# Side-chain swaps in a minibinder against an SRPBCC family protein

## The starting design

The starting design was a 93-residue helical minibinder modelled against an SRPBCC family protein from Actinomycetota; the target sequence may represent one domain of that protein. All structures and binding effects were computed, and none was measured experimentally.

Target sequence: MHTFTTGRAETRSISIAAPPEAVLGVVADGGRLPEWAPAFARAARRDGDGWLVDGGAAEFRIRLRVARELGTVDILRPADPPSGAFLRVLPNEQGSELLFTLLFPGATPEEAVAGQMATVETELEAVRALSEAAAGAWGRLRSPRAPG

Starting binder sequence: QVLYTDDPKENAAMLLNQIEAIAEGRAGLDDPEERRRLRRSVAETFREAIERAESEEDLEELLELFDRFIAAIMKAGDEEAAERILRELEERS

Here is the predicted structure of the unmutated complex.
């Protein structure tokens, strides 16, 4: 008999006034994790086909599974079952919608889930700021008519 | 954020990364109520991991990490929270 059970999934999203490629330039690059996820990564360096993340108190390995043509970025830890953060970049008119999903074991206390999702919201704000800054700089360089 | 696994020691260590980052100003979590909520959840994760420790070596490592957690709370100026967490851990042991 097969039993198909689930843990708890939480998703947050943010609208970003930048094209999807600008958002992917931020989230698909493991070396940029300290810029938008400093509570997760104090530093990150490439290590083989993955990344070694210095979180401060503890160091750990991750692997990024990226399909830029689909707008997907999975930030994965080795685990059974696999543990990760699952990011999806969708076009939203002239900008983007970034979805960020975490999966929690079913027994995870509600307060712990809420605390983690609060940090996710902070991380989404940082990705938006980085992505929009990149897009704005591009626009200014291409537009000689921009007011001073 | 923490990428949760089924290993309580790994989860506690990753949560400690978050607490230290916030205490050191490397990461923002500006709402004091959200910071308190995170601290409570981290304290509970440590309690669970300590209760489930399978070896003396694991327990020793967990207690060292827990000491760092308390130090980070003290550095952030929340000595009453640190004392409460310590008291609650002693009562359960």
């Amino acid at each position: 008999m097969h039993t198909f059970t689930t843990g708890r999934a939480e998703t947050r999203s943010i609208s970003i006034a930048a094209p999807p490629e600008a958002v992917l330039g931020v989230v698909a690059d493991g070396g940029r994790l300290p810029e938008w996820a400093p509570a997760f990564a104090r530093a990150a360096r490439r290590d083989g086909d993955g990344w070694l993340v210095d979180g401060g108190a503890a160091e750990f390995r991750i692997r990024l599974r990226v399909a830029r043509e689909l707008g997907t970025v999975d930030i994965l830890r080795p685990a059974d079952p696999p543990s990760g953060a699952f990011l999806r970049v969708l076009p939203n008119e002239q900008g983007s919608e970034l979805l960020f999903t975490l999966l929690f074991p079913g027994a995870t206390p509600e307060e712990a889930v809420a605390g983690q999702m609060a940090t996710v919201e902070t991380e989404l704000e940082a990705v938006r700021a980085l992505s929009e800054a990149a897009a704005g700089a591009w626009g200014r360089l291409r537009s000689p008519r921009a007011p001073g | 954020q923490v990428l949760y696994t089924d290993d309580p020691k790994e989860n506690a260590a990753m949560l400690l990364n978050q607490i230290e980052a916030i205490a050191e100003g490397r990461a923002g979590l500006d709402d004091p109520e959200e910071r308190r909520r995170l601290r409570r959840s981290v304290a509970e994760t440590f309690r669970e991991a300590i209760e489930r420790a399978e070896s003396e070596e694991d327990l020793e490592e967990l207690l060292e990490l827990f000491d760092r957690f308390i130090a980070a709370i003290m550095k952030a100026g929340d000595e009453e929270a640190a004392e409460r967490i310590l008291r609650e851990l002693e009562e359960r042991s």

The binder's N-terminal loop lay across the target's strands, with binder Q1, L3 and Y4 meeting a largely hydrophobic surface that included target F40, I75, F100 and F104. Binder helix 1 ran beside the target loops around A39 and A57, and its E10 formed a salt bridge with target R77. The following loop brought binder R26 near target R42, while helix 2 rested on the target helix bearing E111 and A118. Each variant was made from, and compared with, the best design so far, called the incumbent.

## The N-terminal loop and helices 1 and 2

The first swap, D to K at position 6, was predicted to be neutral. In the binder's N-terminal loop, D6 had only grazed target D80, whereas lysine lay against target P81, and binder Q1 gained a backbone hydrogen bond to target T119. Charge apparently mattered little at this position, and the starting design remained the incumbent.

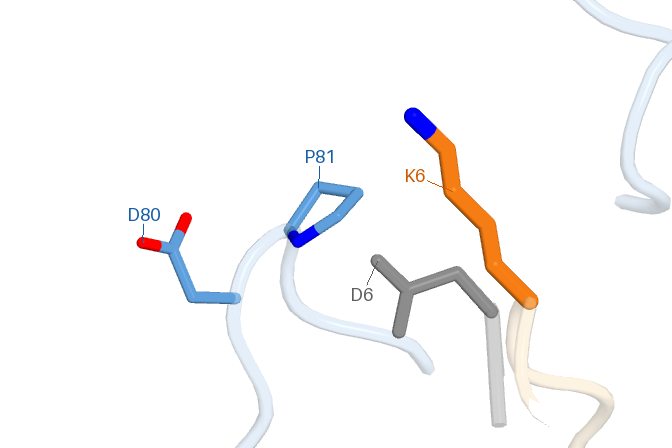
D to K at binder position 6, with the old side chain in gray, the new one in orange, and target D80 and P81 in blue. Dashes in these pictures mark polar contacts in a single prediction; a bond that most other predictions lack is treated as absent in the text.

A variant combining N to S at position 17 with E to D at position 34 was computed to be favorable. In helix 1, N17 had hydrogen-bonded to the backbone of target A57 and A58. Serine kept those bonds and added one to target G55, suggesting that a small hydroxyl group suited this glycine- and alanine-rich loop. In helix 2, D34 met target A118 as glutamate had, while binder Q1 and L29 gained contacts with target T119. Neither swap could be credited alone, and both were carried forward.

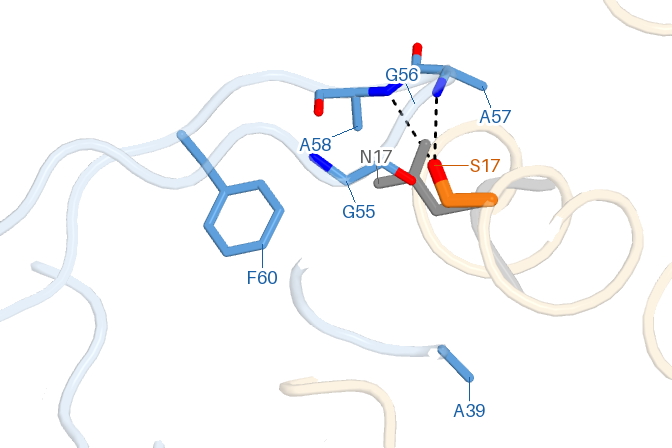
N to S at binder position 17, shown with target G55, G56, A57 and A58, as well as A39 and F60.

## Helix 3

Changing A to N at position 76 was expected to make no real difference. Neither residue made lasting contact with the target, so the added amide had no evident partner there. The swap was not kept.

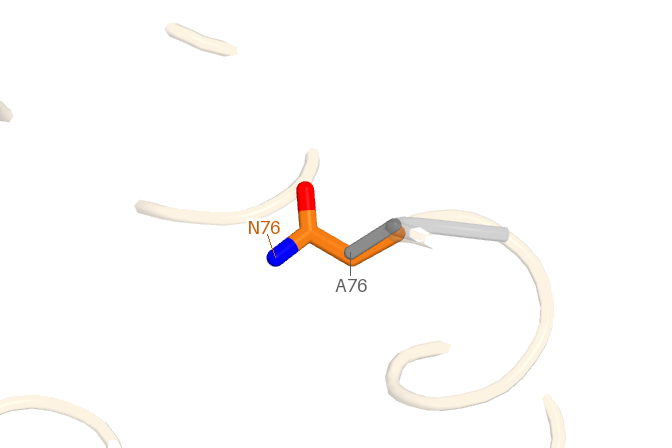
A to N at binder position 76, with no target residue near enough to be drawn.

The prediction for D to E at position 58 was also neutral. This swap lengthened an acidic side chain that had no stable contact with the target before or after, and the incumbent stood.

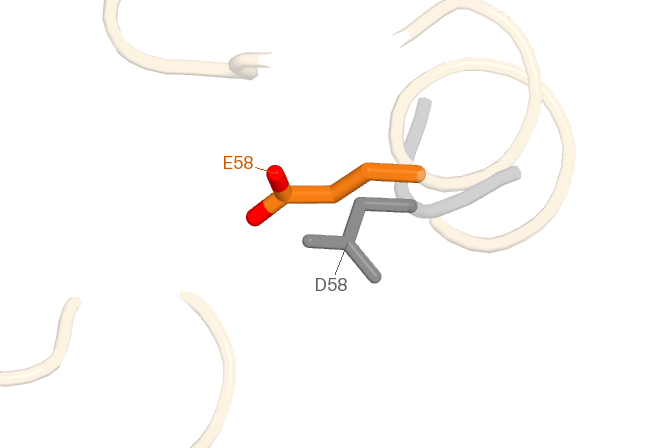
D to E at binder position 58, with no target residue within drawing range.

## The interhelical and N-terminal loops

In the loop between helices 1 and 2, R to Q at position 26 was predicted to be deleterious. Binder R26 had lain against target R42 despite their shared positive charge, while glutamine merely brushed target P38. The contacts of binder A27 with target P38 and binder L29 with target T119 disappeared, although binder L38 reached target G115. Arginine side chains can stack on one another, and such packing may have outweighed the repulsion. R26 was retained.

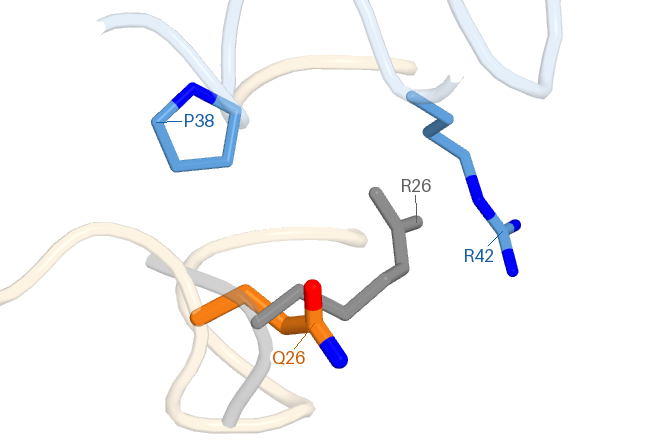
R to Q at binder position 26, shown with target P38 and R42.

Together, L to F at position 3 and R to D at position 26 were computed to be strongly unfavorable. Phenylalanine kept leucine's contacts with target F40, R77, G84 and A85 and added I75 and L102. Aspartate, though opposite in charge to target R42, formed no salt bridge with it and only skimmed target P38. Binder Y4, S17 and A27 each lost a contact. The glutamine variant made the loss of R26 a plausible contributor, but the effect of the larger side chain at position 3 could not be separated. Both swaps were dropped.

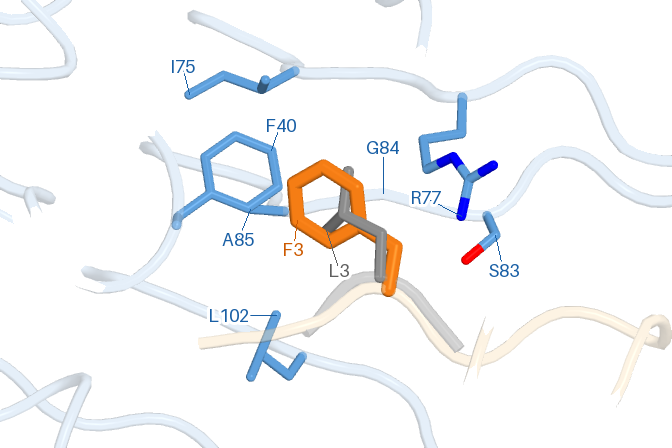
L to F at binder position 3, among target F40, I75, R77, S83, G84, A85 and L102.

## The faces of helices 1 and 2

The pairing of L to V at position 16 with D to W at position 34 was expected to hurt considerably. Valine still touched target A57, and tryptophan kept the contact with target A118 while adding packing and a hydrogen bond at target G115. Binder Q18 gained a hydrogen bond to target T119, but binder Q1 lost its own, and binder L29 left target A118. Valine's weaker preference for helices or tryptophan's bulk might have been responsible, though the contacts did not settle the matter. Neither swap was kept.

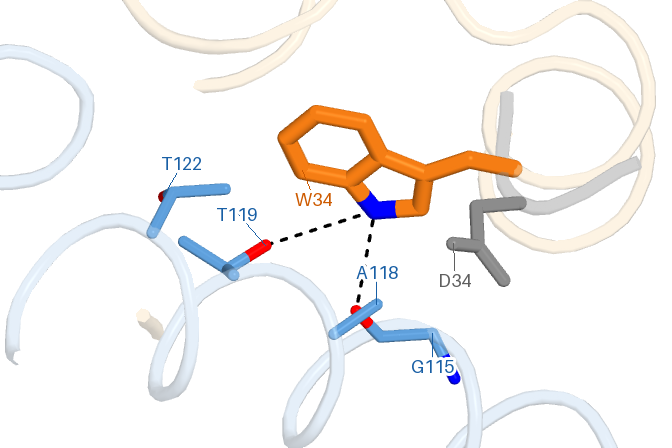
D to W at binder position 34, shown with target G115, A118, T119 and T122.

Further along helix 2, S to F at position 41 was computed to be unfavorable. Serine had sat against target A112, and phenylalanine reached both A112 and T108. No lost contact explained the result, although a large ring may have fitted poorly between the two helices. Serine stayed.

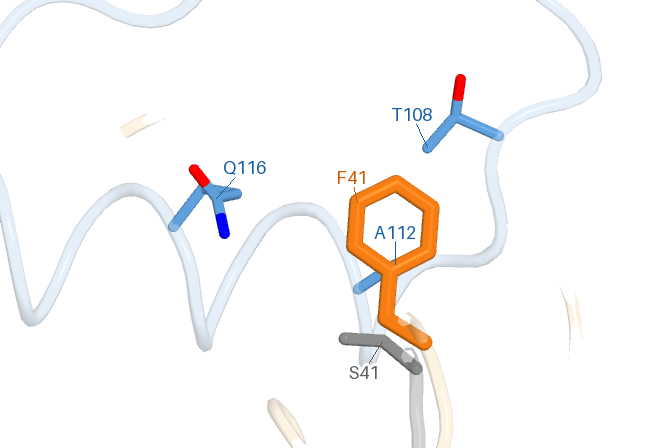
S to F at binder position 41, shown with target T108, A112 and Q116.

At the neighboring residue, R to M at position 40 was predicted to be neutral. Methionine replaced the salt bridge to target E111 with simple packing, and binder R36 formed a bridge to E111 instead, which may have compensated. Binder L38 likewise took over from L29 at target T119, and binder Y4 lost contact with target Q116. The incumbent was unchanged.

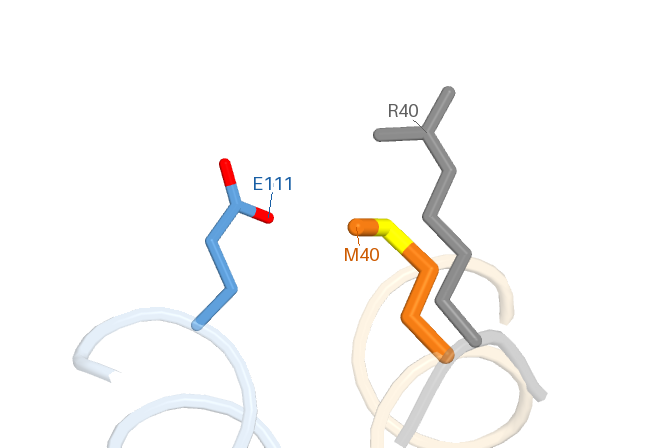
R to M at binder position 40, shown with target E111.

In helix 1, M to Y at position 14 was expected to hurt. Methionine had touched both target F40 and F60, whereas tyrosine met only F60. Binder V2 lost its backbone hydrogen bond to target Q116, and binder Y4 its packing there, although helix 2 gained salt bridges to target E111 and a contact with target T119. A flexible, nonpolar side chain probably suited this aromatic patch better than a rigid phenol. M14 was retained.

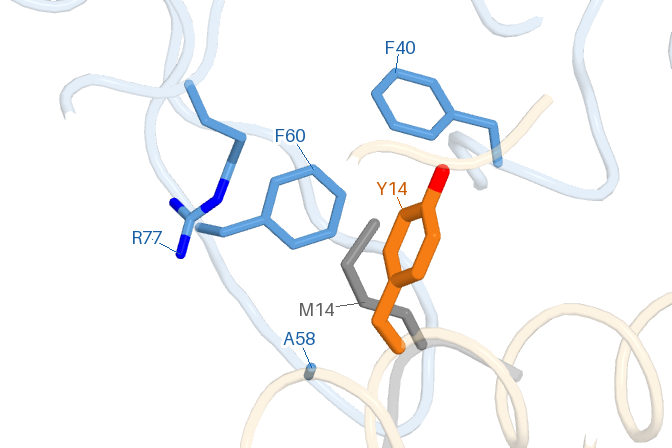
M to Y at binder position 14, shown with target F40, A58, F60 and R77.

The swap of L to A at position 15 was predicted to be beneficial. Leucine had made only glancing contact with target Q116, and alanine made no lasting contact at all. Elsewhere, binder T5 met target R77, binder R36 bridged to target E111, and binder R37 touched target A114, while binder Q1 and L29 lost contacts with target T119. The benefit was presumably indirect, perhaps because a smaller side chain on helix 1 let nearby segments settle differently. This variant became the incumbent.

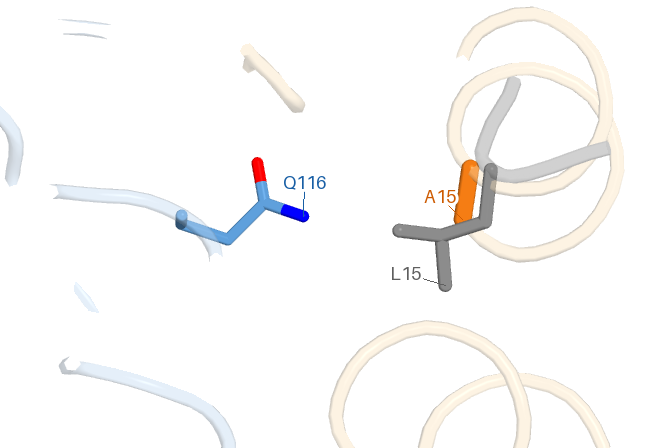
L to A at binder position 15, shown with target Q116.

## The N-terminus and the interhelical loop

At the tip of the chain, Q to M at position 1 was computed to be favorable. In the incumbent, glutamine had touched target F40 and F100. Methionine kept both, added target W36 and E123, and made backbone hydrogen bonds to target T119 and E123, while binder L3 regained target I75. A nonpolar side chain probably sat better among the aromatic rings, positioning the backbone to bond with the target helix. The swap was carried forward.

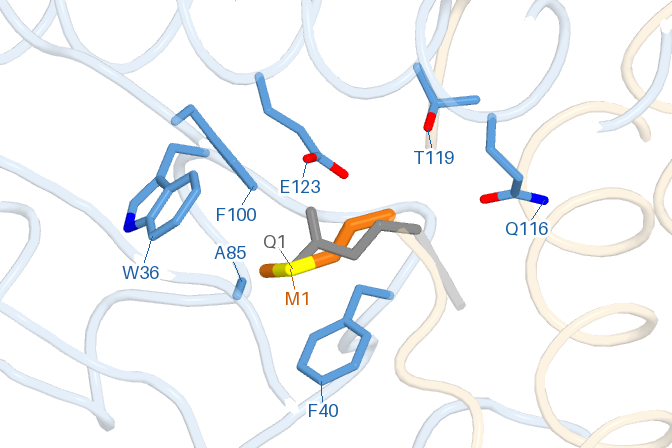
Q to M at binder position 1, among target residues including W36, F40, F100, T119 and E123.

Next, V to T at position 2 was expected neither to help nor to hurt. Threonine preserved the backbone hydrogen bond to target Q116 and exchanged valine's packing there for a side-chain hydrogen bond. Binder M14 and Q18 gained contacts, while binder S17 lost its bond to target A58. The similarly shaped side chains appeared interchangeable, and valine remained.

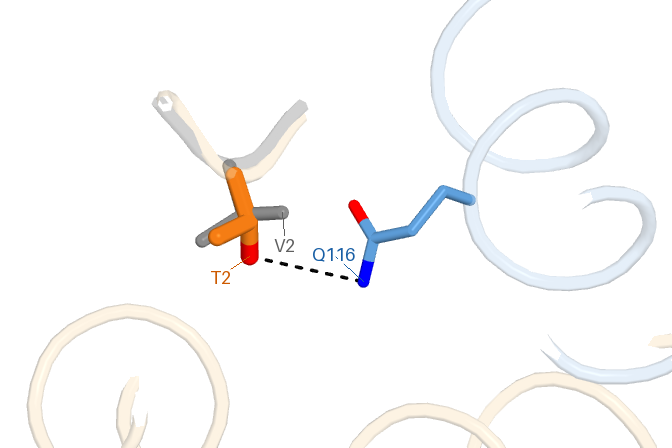
V to T at binder position 2, shown with target Q116.

A variant carrying L to R at position 3 and E to D at position 10 was predicted to be strongly deleterious. Arginine abandoned leucine's site among target F40, I75, R77, G84 and A85 and bonded to target Q116 instead. Binder M1 acquired contacts with target L33, I75 and A85, but the backbone hydrogen bonds from binder M1 and V2 to the target were lost. Because binder D10 kept the salt bridge to target R77, a charge in the hydrophobic site was the likelier cause, though neither swap was tested alone. Both were discarded.

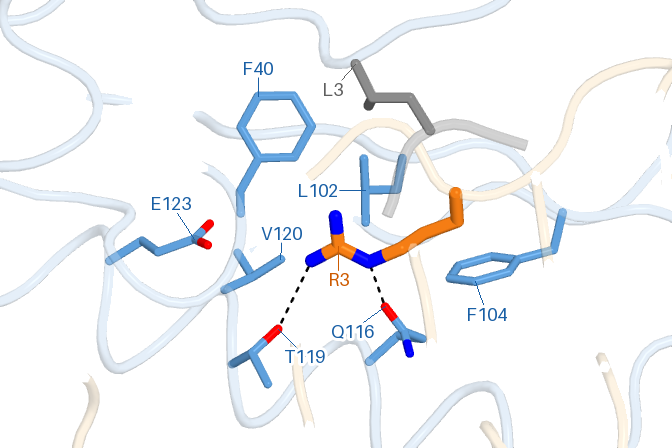
L to R at binder position 3, among target residues including F40, L102, F104 and Q116.

In the interhelical loop, R to I at position 26 was expected to hurt greatly. Isoleucine lost the contact with target R42 and found no steady replacement, and binder S17 lost its hydrogen bond to target A58. As with glutamine and aspartate, the shorter side chain may have been unable to reproduce arginine's reach and stacking. The incumbent was kept.

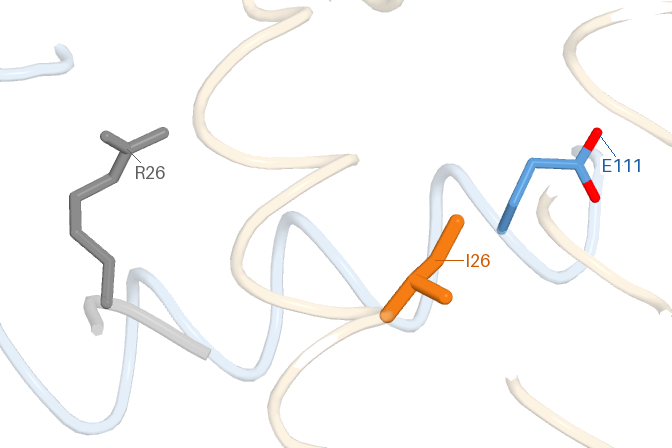
R to I at binder position 26, with the old binder superimposed on the variant's pose and target E111 drawn.

## The whole interface

The best design carried Q to M at position 1, L to A at position 15, N to S at position 17 and E to D at position 34. It was computed to be far more favorable than the starting design, and its interface was predicted with confidence.

Final binder sequence: MVLYTDDPKENAAMALSQIEAIAEGRAGLDDPEDRRRLRRSVAETFREAIERAESEEDLEELLELFDRFIAAIMKAGDEEAAERILRELEERS

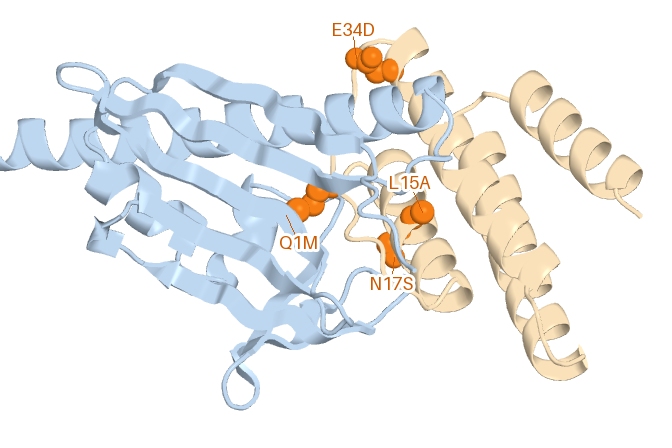
The final complex, with the target in pale blue, the binder in pale orange and the side chains that differ from the start as orange spheres.

The predictions favored a binder anchored by a hydrophobic N-terminus, with methionine at position 1 among target W36, F40 and F100, leucine at position 3 against target I75 and A85, and backbone hydrogen bonds from positions 1 and 2 to the target helix. Along helix 1, they favored flexible methionine at position 14 and small alanine at 15. Serine at 17, bonded to the backbone of the target's G55 loop, was favored jointly with aspartate at 34. Arginine was preferred at 26 despite the like charge of target R42, as was serine over phenylalanine at 41.

The swaps tried at positions 2, 6, 40, 58 and 76 were predicted to matter little. The predictions argued against replacing R26, against the aromatic rings tried at 14 and 41 and, less certainly because they came in paired swaps, against charge or extra bulk at 3, valine at 16 and tryptophan at 34.